User: I want a small helical protein to grip a surface that mixes positive and negative side chains with greasy patches. Each charge needs an opposite partner, the greasy parts need cover, and polar groups shouldn't be buried unpaired. The target is a nucleoside diphosphate kinase-like domain-containing protein from the Patescibacteria group. Its sequence is: MSIEDRLTRGIEIKETIPKAEIAFAFLKPDSLDDLPEIEKILNEHGLEIIYQEKVRLSGQTVDEIYKESKGEHFYEAMKGYLTKNDVIVLLVGGPGHEAQKTLLSLKKDGGKNGIIREKFQKIPPVSRETMDLWQKGEHPQQDQVSVIITQKNVMHTADSTEEALNSLKLILGPKFEGMKKKGNLPAELWDLFDDENKKQEL
The 74-residue binder starts as: SKKYKELMDVFEFQEKVKDHPLFAKEYEQVKALAEKVIAKGGKLTPEEEAELEELRDKNYKIMLKYLKEISNRL
How should I read what follows?

Reply: Both the structures and the effects on binding come from a prediction model, so treat them as reasonable guesses, not measurements. Each step is tried on the parent, meaning the best design so far. A mutation carries forward only if its step beats the parent.

User: The first step is E48D, on binder helix 3. What did E48 touch?

Reply: That can't be read, because the model doesn't settle on a placement for the starting design. With E48D, binding is predicted to be boosted by a large margin, and D48 joins the parent. The complex now has a confident placement, yet D48 itself has no lasting contact with the target. Both residues are acidic, and the contacts don't explain the gain.

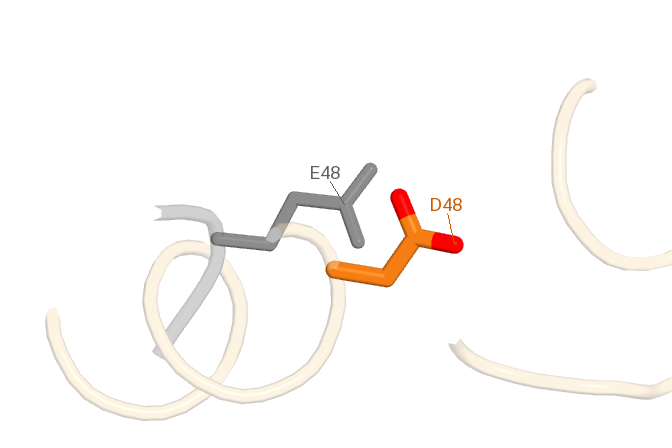
E48D, with the old side chain in gray and the new one in orange; target residues, blue in these close-ups, are all too far away to be drawn. Dashes in these pictures mark polar contacts in a single prediction; the text goes by what most predictions agree on, which may be fewer bonds.

User: Next come E53Y, N59F and L74I together. In the parent, E53 forms a salt bridge with target R128 and N59 hydrogen-bonds to target Q135. L74, in the loop after helix 3, lies against target Y66, F74 and T150, while its backbone hydrogen-bonds to target K28 and Y66.

Reply: The trio is predicted to bind far worse, so the parent stays. The model loses its firm placement, leaving no new contacts to read. Y53 can't replace the acid's charge opposite R128, which may contribute, but the three mutations can't be separated.

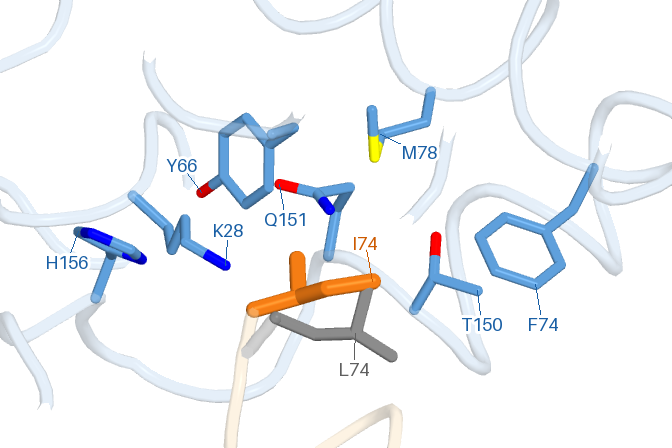
L74I beside target residues K28, Y66, F74, M78, T150, Q151 and H156.

User: What about Y60V with L74M? Y60, on helix 3, hydrogen-bonds to the backbone of target V126 and rests on target S127, R128 and M131. L74 has the contacts you just heard.

Reply: This pair is predicted to be severely damaging, and the parent is kept. Again no reliable interface remains. V60 has neither the hydroxyl nor the aromatic ring of Y60, a plausible part of the loss, though L74M changed too.

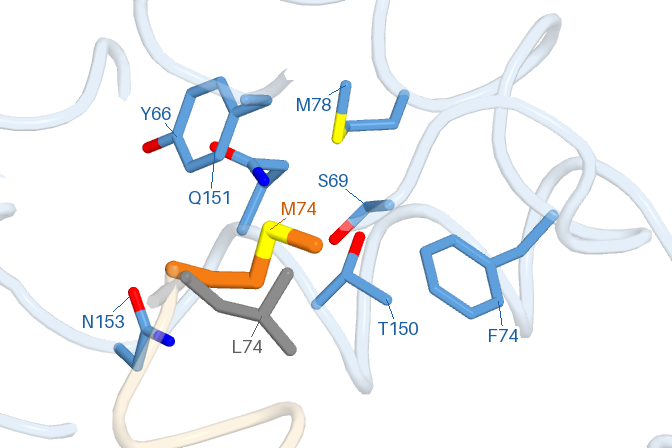
L74M beside target residues Y66, S69, F74, M78, T150, Q151 and N153.

User: Now F13Q and Y66F. F13, on helix 1, covers target Q135. Y66, on helix 3, lies against target E72 and hydrogen-bonds to it.

Reply: The double mutant falls far behind in the prediction, and the parent is unchanged. Its placement is no longer trustworthy. F66 lacks the hydroxyl needed for a side-chain hydrogen bond to E72, and Q13 is less greasy than F13; either change could matter.

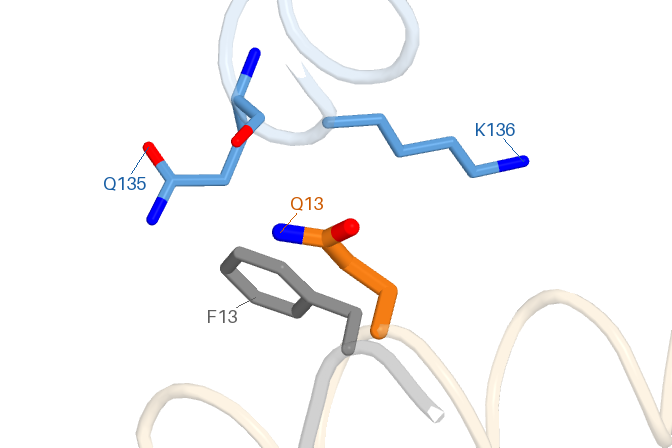
F13Q beside target residues Q135 and K136.

User: K3E and V10L are both on helix 1, and neither K3 nor V10 has a lasting target contact. Does that pair matter?

Reply: It comes out ahead in the prediction, so E3 and L10 enter the parent. The new residues don't hold onto the target either. The contacts leave the gain unexplained, and the two mutations share it.

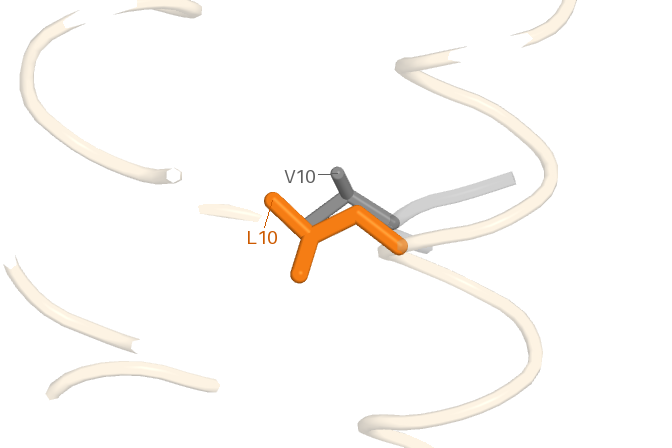
V10L, with no target residue close enough to be drawn.

User: F13E and Y66M revisit two earlier positions. F13 still covers target Q135, and Y66 still bonds to target E72.

Reply: Binding is predicted to diminish sharply, so both mutations are dropped. No dependable contacts can be listed. M66 can't hydrogen-bond to E72 through its side chain as Y66 does, which may hurt, but E13 came along with it.

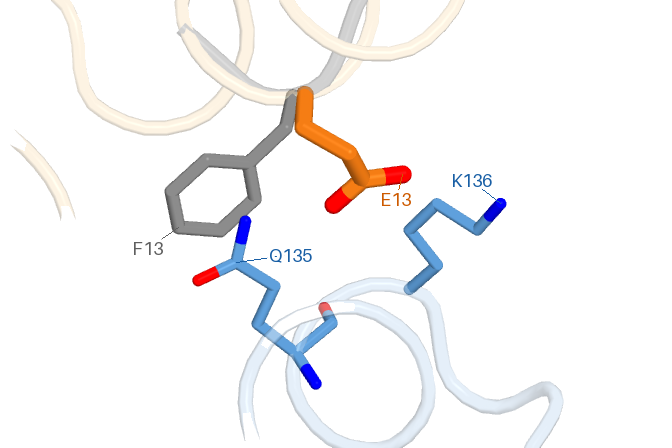
F13E, laid onto the earlier design's placement, beside target residues Q135 and K136.

User: The next step is Y60R, K68R and R73K, all on helix 3. Y60 has its contacts around target V126, K68 touches target G111, and R73 lies along target E68.

Reply: In silico, the trio underperforms the parent by a wide margin and isn't kept. The placement becomes unreliable. R60 puts a positive charge where Y60 sat near target R128, so repulsion is possible; the other two swaps keep their charge.

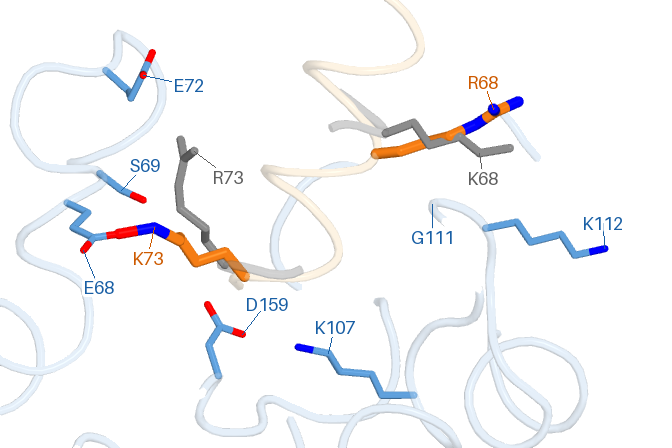
R73K and K68R beside target residues E68, S69, E72, K107, G111, K112 and D159.

User: How about M63Q, Y66R and S71D on the same helix? M63 covers target M131 and Q135, Y66 bonds to target E72, and the backbone of S71 hydrogen-bonds to target R117.

Reply: Together they are predicted to be strongly damaging, and the parent stands. No confident contacts survive. Q63 is a poorer greasy partner for M131, one possible cause among three.

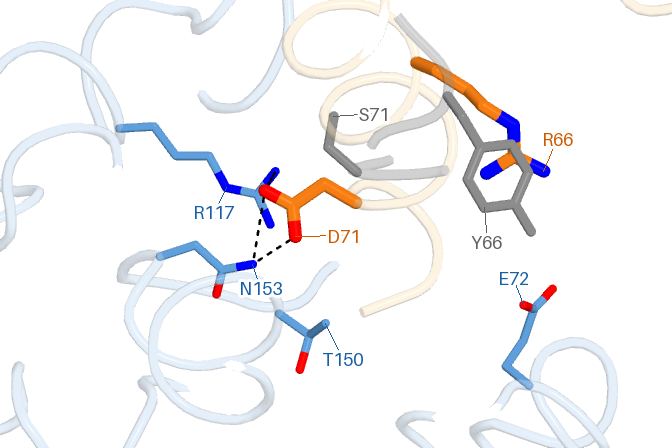
S71D and Y66R beside target residues E72, R117, T150 and N153.

User: Y60F is tested alone. It removes only the hydroxyl from Y60, which hydrogen-bonds to the backbone of target V126 and rests on target S127, R128 and M131.

Reply: Even so, it is predicted to bind far worse, and Y60 stays. F60 still lies against V126, S127, R128 and M131, but the hydrogen bond is gone. With nothing else mutated, that missing bond is the likeliest reason.

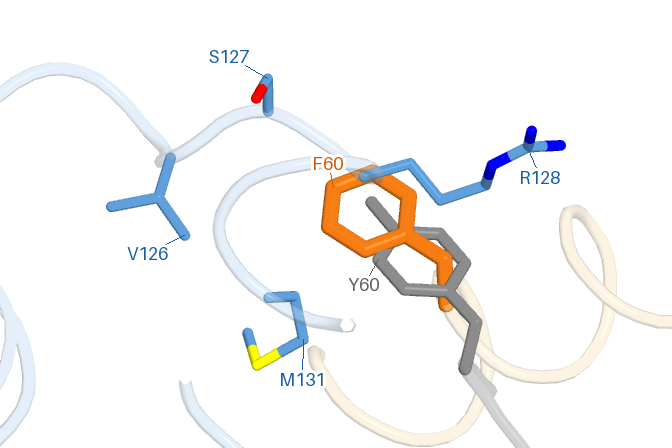
Y60F beside target residues V126, S127, R128 and M131.

User: D57Y, N59H and I70M are also on helix 3. D57 comes only loosely near target R128, N59 hydrogen-bonds to target Q135, and I70 covers target F74.

Reply: This trio lands far behind the parent in the prediction and is rejected. Y57 leans on R128, H59 keeps its hydrogen bond to Q135 and also rests on it, and M70 still covers F74. Elsewhere, binder R56 loses contact with target R128, and binder Y66 loses its hydrogen bond to target E72. Y57 also gives up a negative charge near R128, a possible cause that this step doesn't isolate.

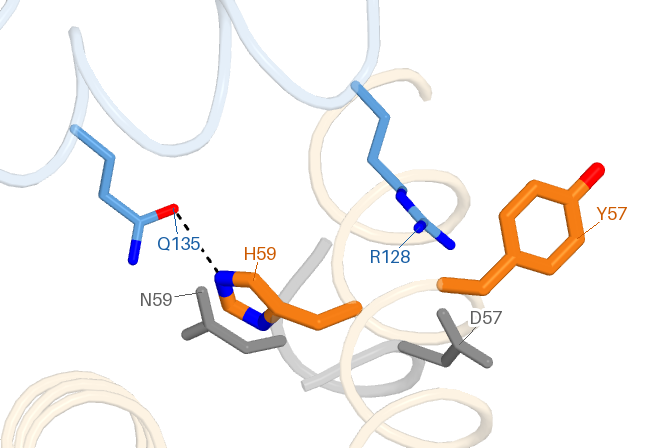
N59H and D57Y beside target residues R128 and Q135.

User: K40R, on helix 2, swaps one positive residue for another. K40 has no lasting target contact.

Reply: It is predicted to be tolerated, with binding about the same. It brings no gain, so the parent keeps K40. R40 doesn't engage the target either, which fits a neutral result.

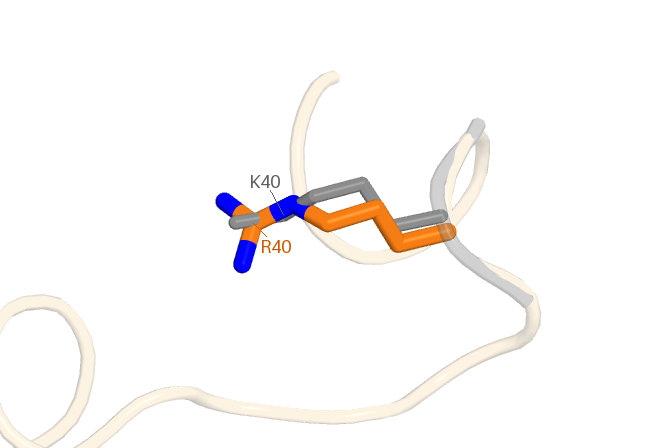
K40R, with no target residue near enough to be drawn.

User: E53D and K68R both keep their charge. E53 has its salt bridge with target R128, and K68 touches target G111.

Reply: The pair is predicted to bind worse, so neither is adopted. D53 keeps the salt bridge, while R68 hydrogen-bonds to the backbone of G111 and lies against target K112. These contacts don't account for the loss.

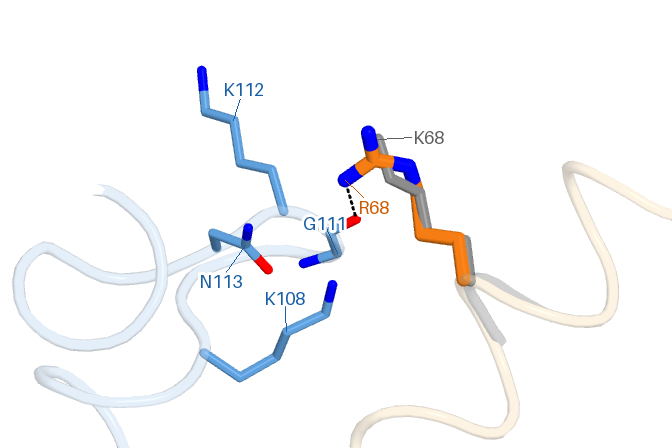
K68R beside target residues K108, G111, K112 and N113.

User: L74M now gets its own step. L74 covers target Y66, F74 and T150, with backbone hydrogen bonds to target K28 and Y66.

Reply: Alone, it is predicted to diminish binding, and L74 remains. M74 keeps all those contacts and adds target M78, plus a backbone hydrogen bond to target H156. Binder S71 also gains a hydrogen bond to target R117. More contacts, yet a worse prediction: the list doesn't explain it.

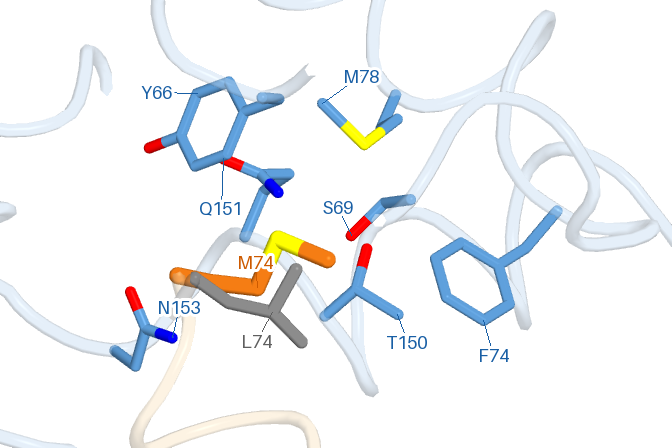
L74M alone, beside target residues Y66, S69, F74, M78, T150, Q151 and N153.

User: D9L is on helix 1. D9 lies against target K136 and forms a salt bridge with it.

Reply: The mutation comes out behind in the prediction, so D9 stays. L9 still touches K136 but, being uncharged, can't form the salt bridge, which probably explains the loss.

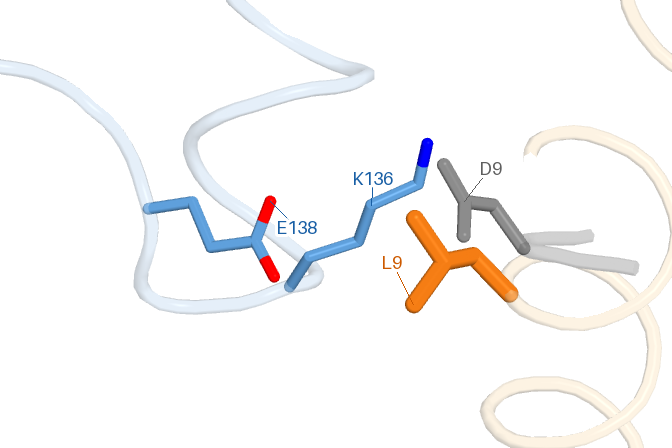
D9L beside target residues K136 and E138.

User: Q14N and V17M on helix 1 are joined by E26H on helix 2. None of the old residues has a lasting target contact.

Reply: The trio outperforms the parent in silico, so N14, M17 and H26 carry forward. None of them reaches the target steadily either. The contacts offer no reason, and no single mutation can claim the gain.

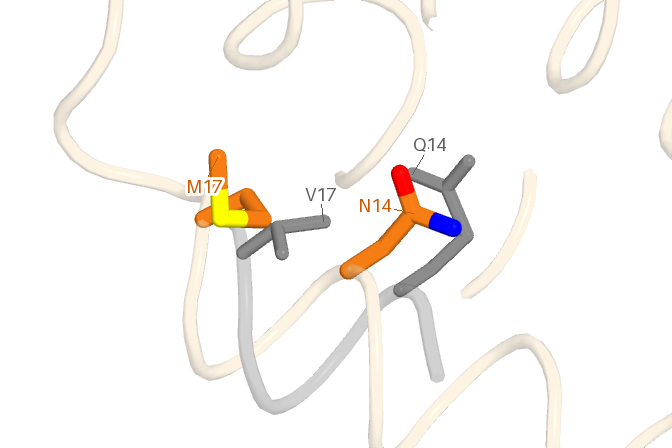
Q14N and V17M, with no target residue close enough to be drawn.

User: D57E comes with N59F. In this parent, D57 forms a salt bridge with target R128, and N59 hydrogen-bonds to target Q135.

Reply: The pair is predicted to be heavily damaging, and the parent holds. E57 keeps its salt bridge, but F59 loses the hydrogen bond and only grazes target D132. Binder S71 also loses its bond to target K108, and binder R73 its bonds to target S69 and E72. F59's inability to hydrogen-bond through its side chain is a reasonable suspect, not a proven one.

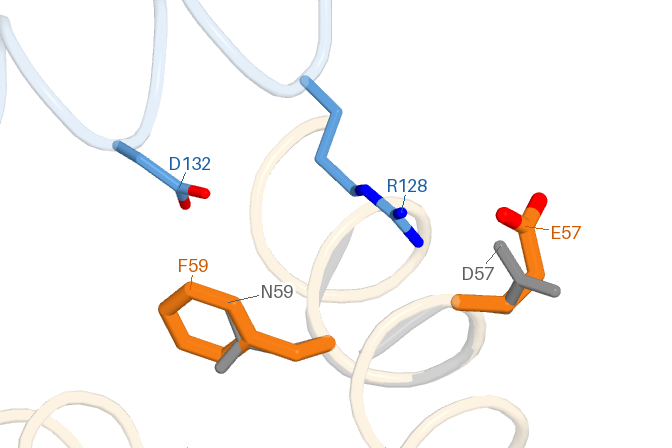
D57E and N59F, with the old binder laid onto the new placement, beside target residues R128 and D132.

User: Next are D9E, K68H and R73M. D9 pairs with target K136 despite nearby, like-charged target E138. The backbone of K68 hydrogen-bonds to target K108, and R73 hydrogen-bonds to target S69 and forms a salt bridge with target E72.

Reply: Binding is predicted to be much worse, so all three are discarded. E9 keeps D9's contacts, H68 has no lasting one, and M73 only brushes target Y66 and H156. The backbone of L74 gains a hydrogen bond to H156, but Y60 loses touch with target V126, Y66 with target E72, and S71 its bond to target K108. Uncharged M73 can't pair with E72, a likely contributor.

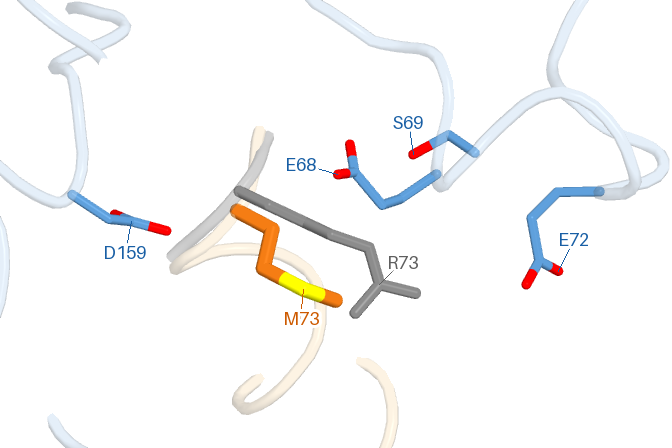
R73M beside target residues E68, S69, E72 and D159.

User: And D9F, R56K and Y66R? D9 pairs with target K136. R56 forms a salt bridge with target D132 while lying against like-charged target R128. Y66 bonds to target E72.

Reply: The prediction puts this trio far below the parent, which remains in place. F9 rests on target Q135 and K136 without a salt bridge. K56 stays by R128 but loses D132, while R66 gains a salt bridge with E72. Y60 also loses touch with target V126. The lost charge pairs at 9 and 56 may outweigh the new one at 66.

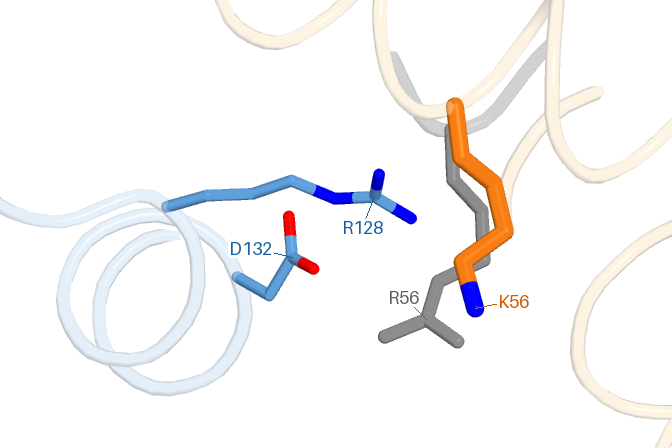
R56K beside target residues R128 and D132.

User: So which design is best overall?

Reply: It is the parent from the Q14N, V17M and E26H step, which also carries E48D, K3E and V10L. It is predicted to bind far better than the start. Its sequence is: SKEYKELMDLFEFNEKMKDHPLFAKHYEQVKALAEKVIAKGGKLTPEDEAELEELRDKNYKIMLKYLKEISNRL

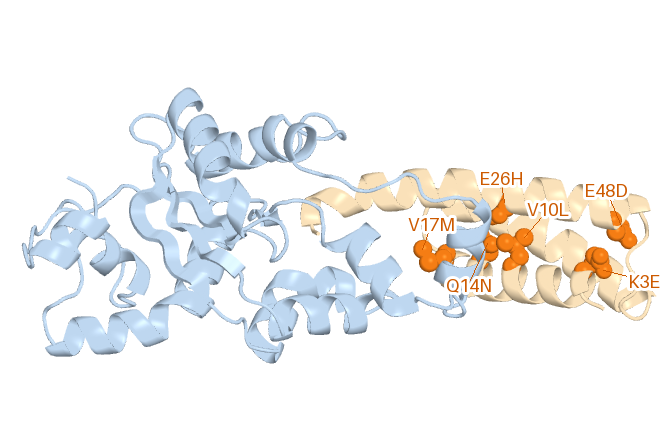
The whole final complex, with the target pale blue, the binder pale orange and the side chains that differ from the start as orange spheres.

User: What does this target want from a binder?

Reply: The predictions favor a helix 3 that carries most of the interface, with support from helix 1.

Keep Y60: losing its hydroxyl alone is predicted to be very costly. Keep L74 too, since M74 alone is predicted to be worse, for reasons the contacts don't show. Position 9 favors an acid facing target K136; L9 alone is predicted to weaken binding, while E9 keeps the contacts but was tested only in a losing group.

Other preferences are less certain because mutations came together. Acids at 53 and 57 suit target R128, R56 pairs with target D132, and R73 with target E72. N59 bonds to target Q135, and Y66 to target E72. At 59, keeping the bond wasn't enough to rescue the H59 group. Greasy M63, L64 and L67 cover target M131, with L67 also reaching W134 and I149; I70 covers target F74, and F13 rests on target Q135.

Avoid stripping charges from salt bridges or polar groups from hydrogen bonds, and don't judge a design by its number of contacts. Residues away from the target deserve attention too: every predicted gain here came from them, though why remains open.